Client: A phenylalanine on a target strand meets side chains from two helices of my 67-residue minibinder. The target is the ATP synthase epsilon chain of Magnetococcus marinus.

Target: MGVTVDLEVVTPEKLILSETVQLVTVPGSEGYFGVLSGHVPMISSLRSGVVRMGQGDDAVHLAVSKGFAEVRPDRVTLLVDRAVFGKKVDAAAVTKIRDAAQDELDGTPTESEEYETLRDKLDFANAQLAALEGELV

Starting binder: HERAKYFLEYLFEVIINYPFTEKEILRAMKMTRKTMASLDLGDPDDRATFAFGEHQLEVLEEKRRKL

Here is the predicted structure of the unmutated complex.
Amino acid sequence: MGVTVDLEVVTPEKLILSETVQLVTVPGSEGYFGVLSGHVPMISSLRSGVVRMGQGDDAVHLAVSKGFAEVRPDRVTLLVDRAVFGKKVDAAAVTKIRDAAQDELDGTPTESEEYETLRDKLDFANAQLAALEGELV
Amino acid sequence: HERAKYFLEYLFEVIINYPFTEKEILRAMKMTRKTMASLDLGDPDDRATFAFGEHQLEVLEEKRRKL
């Protein structure tokens, strides 16, 4: 019997998943970190990136936006605006969004509020493409 | 509807219990506003959730100002 942790990924509109996993890797603002059963309680902010459930060829990849993670010894809850399973990513559509966001960024002052919004859009698009390929970004 | 209420309550509890940066508080406020915008104000339960969100934003703004 493997030791497991309950993973929930929640957006304002729906519960994206509720699964029991042995390992989940999440995109913390300071870098990726892994959660196993018995992890000390912690709260972390999240950057856009890829959540990986498991390891190897059987791993499941989920693209997530910025948000927050609450970690407990027996559960992890991710509170994010958006999440997309890598296998459901439409690569052509997301590539178009990525390219458009990059083009707009090239003309946007880095100190502006518009820059942050465009960066978020670009980062989530890249997360989706990475999740489709089974990679962490 | 029940998802939005759960999300707002959980997000608020996370934020109020930790010493986050101004950027993180602003992010939580943005997420709160986005969640509130998704509510159907024709539904009484969603109106109550919206009012809860308004209160949460006031508390978060005060927390931000005290940084």

Consultant: That is target Phe68, part of a nonpolar surface with Ile43, Leu79, Val10 and Pro12. Every structure and outcome we discuss is computed, not measured. Each trial mutates the parent, the best binder so far.

Client: In binder helix 2, Glu24 hydrogen-bonds to target Ser45 and touches Phe68. Changing glutamate 24 to glutamine would impair recognition. True?

Consultant: Not true; predicted recognition improves greatly, making this the parent. Gln24 keeps both interactions, and binder Tyr18 gains a hydrogen bond to target Glu70. A neutral amide probably costs less than a charge to bury beside Phe68.

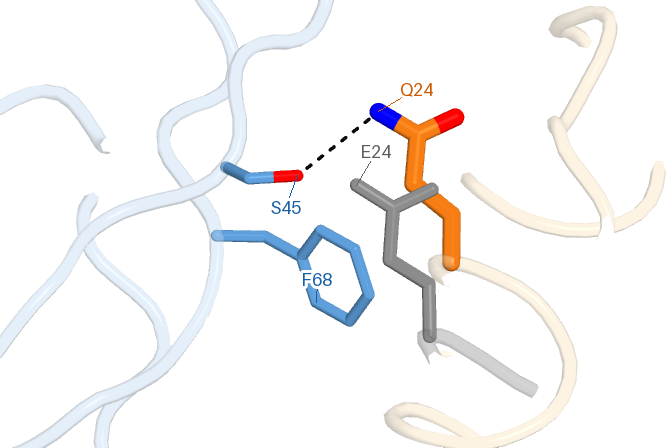
Glutamate 24 (gray) to glutamine (orange), with target Ser45 and Phe68 (blue). Each close-up shows one of several predicted models, with close polar atoms joined by dashes; only those that persist from model to model count as bonds in the text.

Client: Further along that helix, Met31 touches target Gly67, Phe68 and Val80. I'm curious whether methionine 31 to histidine holds the target more firmly.

Consultant: No, less firmly in the prediction, so the parent stays. His31 keeps Phe68 and hydrogen-bonds to target Asp81, which apparently cannot repay the lost packing against Gly67 and Val80.

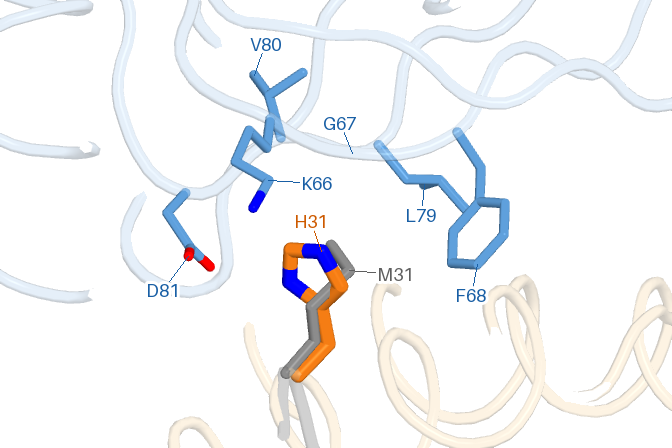
Methionine 31 to histidine, near target Phe68, Val80 and Asp81.

Client: What would you expect from arginine 3 to isoleucine, tyrosine 10 to lysine and arginine 27 to methionine? In helix 1, Arg3 touches target Glu13, Lys14 and Leu15, and Tyr10 hydrogen-bonds to target Glu70 and Thr77. Arg27 bonds to the target backbone near Lys66.

Consultant: Expect stronger binding, probably; all three carry forward. Ile3 adds target Val10, Lys10 loses the hydrogen bonds but keeps target Leu79, and Met27 lies against target Gly67 and Phe68. Less repulsion from Lys66 may help, but no mutation can take individual credit.

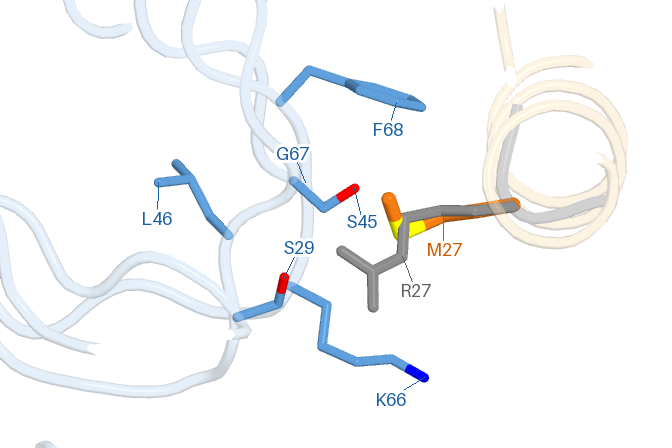
Arginine 27 to methionine, beside target Lys66, Gly67 and Phe68.

Client: Is binding worse or better with histidine 1 to serine and phenylalanine 20 to methionine? His1 has no stable partner, while Phe20, in the loop between the helices, touches target Phe68.

Consultant: Better, as modelled, and this becomes the parent. Ser1 grazes target Pro12, Met20 keeps Phe68, and binder Lys30 switches its salt bridge from target Asp120 to Glu116. These contacts don't clearly explain the gain.

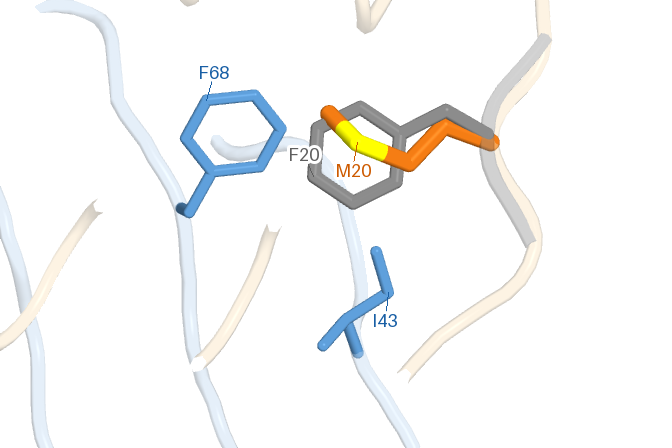
Phenylalanine 20 to methionine, with target Ile43 and Phe68.

Client: Do tyrosine 6 to tryptophan, leucine 11 to proline and methionine 20 to glutamine affect binding at all? Tyr6 hydrogen-bonds to target Glu8 and touches Val10; Leu11 meets target Phe68 and Leu79, and Met20 also meets Phe68.

Consultant: Yes, they weaken predicted binding severely and are dropped. No reliable bound arrangement emerges. Proline plausibly disrupts helix 1, though the other mutations may contribute.

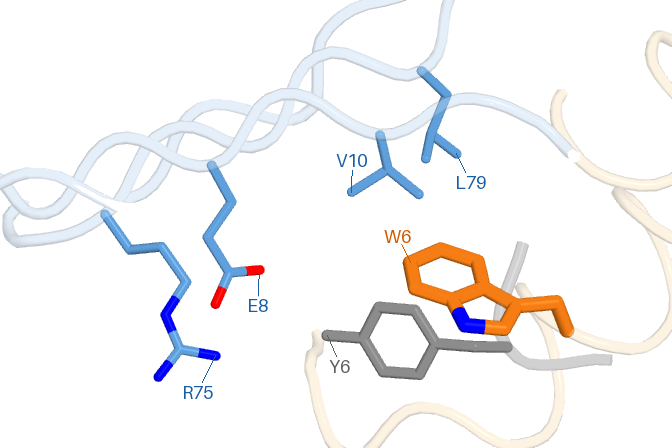
Tyrosine 6 to tryptophan, near target Glu8 and Val10.

Client: Phe7, in helix 1, rests on target Val10, Thr11, Pro12 and Leu79. Phenylalanine 7 to isoleucine would impair recognition. True?

Consultant: True, predicted recognition suffers greatly, so Phe7 stays. Ile7 loses Thr11 and Leu79 and meets target Glu13 and Lys14, which binder Ile3 lets go. The shorter, branched side chain probably cannot span the ring's patch.

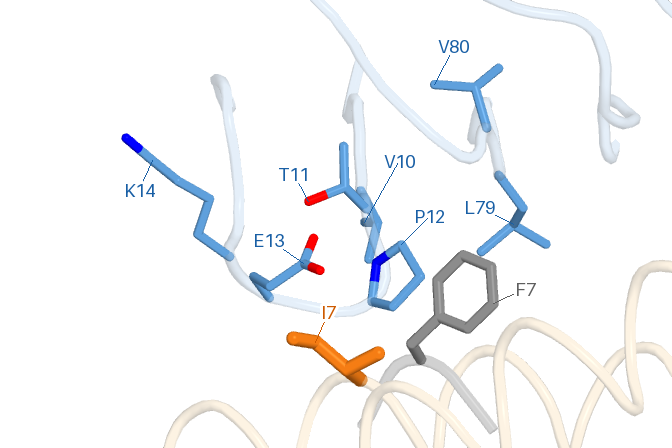
Phenylalanine 7 to isoleucine, with target Val10, Pro12 and Leu79.

Client: Would tyrosine 6 to phenylalanine with alanine 28 to threonine hold the target more firmly? Tyr6 bonds to target Glu8, and Ala28, in helix 2, sits against target Phe68.

Consultant: No, less firmly by prediction; neither is kept. Phe6 retains target Val10 but loses Glu8, Thr28 only skims Phe68, and binder Leu11 loses that ring. Either the missing hydroxyl at 6 or added bulk at 28 could be responsible.

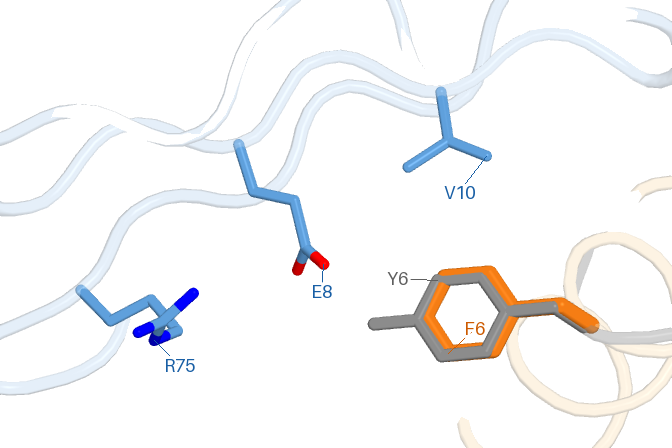
Tyrosine 6 to phenylalanine, beside target Glu8 and Val10.

Client: What should I expect from isoleucine 3 to proline and methionine 27 to arginine? Ile3 touches target Glu13 through Leu15, and Met27 touches target Lys66 through Phe68.

Consultant: Expect roughly unchanged binding; the parent stays. Pro3 loses Leu15, but proline is often tolerated near a helix's start. Arg27 hydrogen-bonds to the backbone of target Leu46 and Gly67, perhaps offsetting repulsion from Lys66.

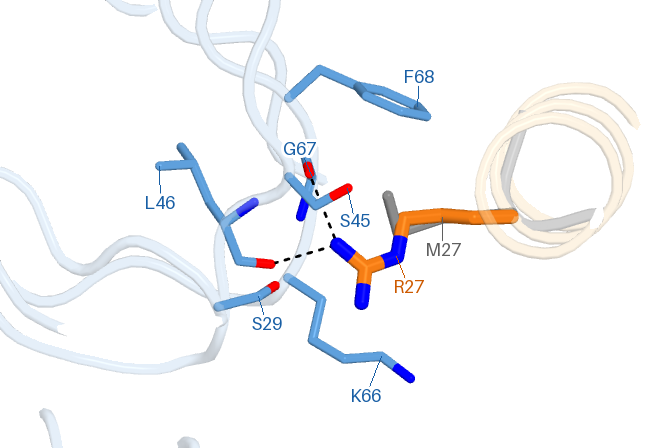
Methionine 27 to arginine, near target Leu46, Lys66 and Gly67.

Client: The binder's loop residue Tyr18 covers target Pro41, Met42 and Ile43 and hydrogen-bonds to Glu70. Is binding worse or better with tyrosine 18 to phenylalanine?

Consultant: Neither; computed binding is about level, and Tyr18 stays. Phe18 preserves the packing without the hydrogen bond, suggesting that the ring matters more than its hydroxyl.

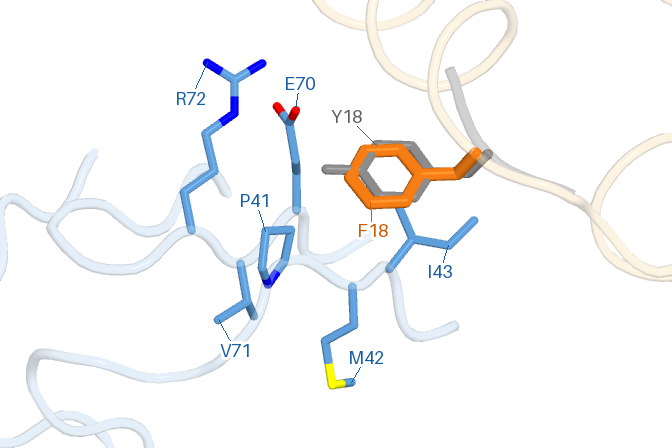
Tyrosine 18 to phenylalanine, with target Pro41, Met42, Ile43 and Glu70.

Client: Do isoleucine 3 to methionine and lysine 34 to asparagine do anything? Ile3 lies along target Glu13 through Leu15; Lys34, in helix 2, just brushes target Asp81.

Consultant: Not really; the pair is predicted to be neutral and isn't kept. Both replacements make the same contacts as before, so these positions seem permissive.

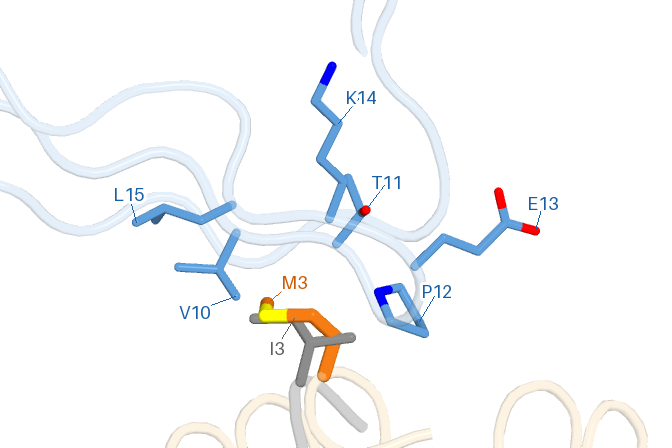
Isoleucine 3 to methionine, beside target Glu13, Lys14 and Leu15.

Client: Take isoleucine 3 to phenylalanine and phenylalanine 7 to methionine, where the old residues reach target Leu15 and the Pro12 and Leu79 patch, respectively. Recognition would be impaired. True?

Consultant: True, according to the prediction, so the parent stands. Phe3 loses Leu15, while Met7 keeps its patch and adds target Val80. The contacts hardly explain the decline; a rigid ring may simply suit position 7 better.

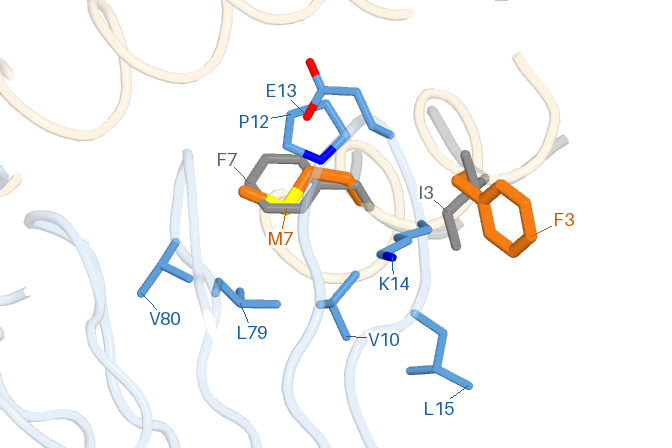
Phenylalanine 7 to methionine and isoleucine 3 to phenylalanine, near target Pro12, Leu15 and Leu79.

Client: I wonder whether tyrosine 6 to serine, proline 19 to tyrosine and alanine 28 to valine give a firmer hold. Tyr6 meets target Glu8 and Val10, loop residue Pro19 grazes target Ile43, and Ala28 meets target Phe68.

Consultant: No, the modelled hold is looser, and none carries forward. Ser6 has no lasting contact, Tyr19 still only grazes Ile43, and Val28 touches Phe68 while binder Leu11 and Met20 lose it. Lost reach at 6 and crowding at 28 are both plausible causes.

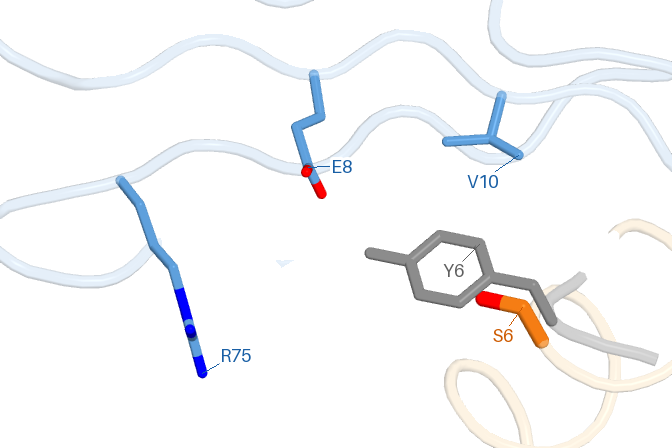
Tyrosine 6 to serine, with target Glu8 and Val10.

Client: What would you expect from tyrosine 6 to isoleucine and threonine 35 to phenylalanine? Tyr6 has those same partners, and Thr35, in helix 2, touches target Pro12.

Consultant: Expect much weaker binding; the parent remains. Phe35 still meets Pro12, but Ile6 holds neither target Glu8 nor Val10. That loss probably hurts, and bulk at 35 may add to it.

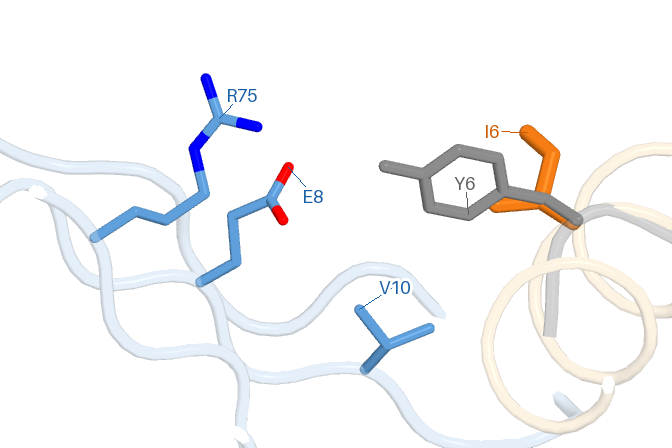
Tyrosine 6 to isoleucine, near target Glu8 and Val10.

Client: At that contact with target Pro12, is threonine 35 to tryptophan alone worse or better?

Consultant: Worse for predicted binding, so Thr35 stays. Trp35 keeps Pro12 and adds target Glu13, but the large ring may fit awkwardly against this loop.

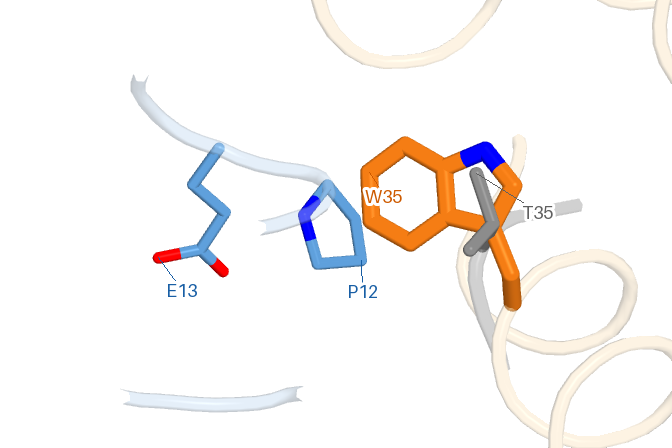
Threonine 35 to tryptophan, beside target Pro12 and Glu13.

Client: Does tyrosine 18 to phenylalanine with glutamine 24 to isoleucine change anything? The old residues hydrogen-bond to target Glu70 and Ser45, respectively.

Consultant: Yes, computed binding weakens sharply, and the pair is dropped. Both bonds vanish, Phe18 keeps only target Met42 and Ile43, and Ile24 touches target Phe68 while binder Met20 loses it. Since Phe18 alone is neutral, suspicion falls on Ile24 and the missing Ser45 bond.

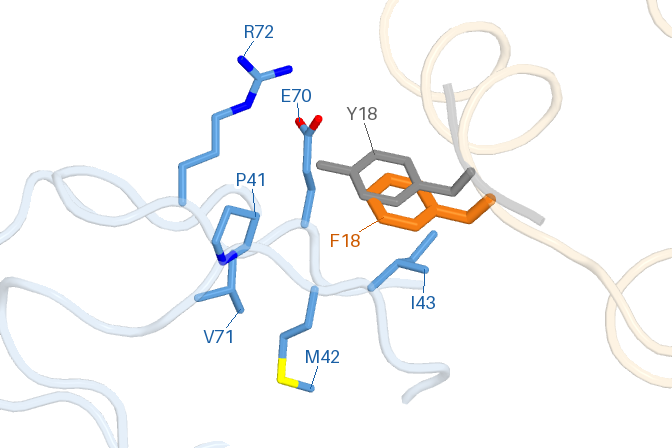
Tyrosine 18 to phenylalanine, near target Met42, Ile43 and Glu70.

Client: Isoleucine 3 to proline, methionine 27 to arginine and glutamine 56 to methionine would impair recognition. True? Ile3 touches target Glu13 through Leu15, Met27 touches target Lys66 through Phe68, and Gln56, in helix 3, has no regular target partner.

Consultant: Not true; predicted recognition stays about steady, and the parent is retained. Pro3 again loses Leu15, and Arg27 regains its backbone bonds. Met56 doesn't engage the target, presumably why it makes little difference.

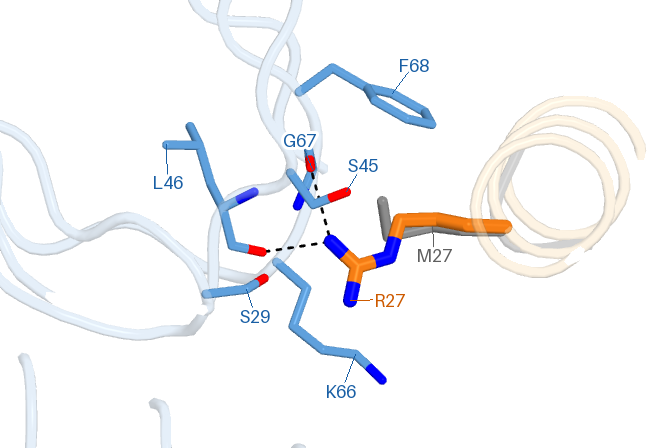
Methionine 27 to arginine, with target Leu46, Lys66 and Gly67.

Client: Which design ranks highest overall?

Consultant: The current parent, carrying Ser1, Ile3, Lys10, Met20, Gln24 and Met27. It is predicted to bind far better than the start, with a confidently modelled interface.

Its sequence: SEIAKYFLEKLFEVIINYPMTEKQILMAMKMTRKTMASLDLGDPDDRATFAFGEHQLEVLEEKRRKL

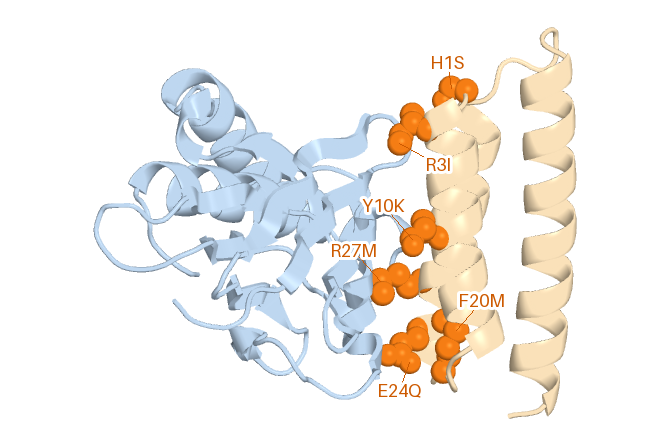
The final complex, with the target pale blue, the binder pale orange and side chains differing from the start as orange spheres.

Client: So what does this target want from a binder?

Consultant: The predictions favor nonpolar side chains around target Phe68, supplied by binder Leu11, Met20, Met27, Met31 and a small Ala28. Beside them, they favor a neutral hydrogen-bonding partner, Gln24, for target Ser45. Aromatic residues cover the neighboring patches: Phe7 spans target Pro12 and Leu79, Tyr6 reaches target Glu8 and Val10, and tyrosine or phenylalanine at 18 lies over target Ile43.

Binder positions 3, 27, 34 and 56 tolerate some variety. The predictions argue against glutamate at 24, isoleucine at 7, histidine at 31 and large rings at 35. With less certainty, because the mutations come in combinations, they also disfavor isoleucine at 24, proline in the middle of helix 1, enlarging Ala28 and replacing Tyr6.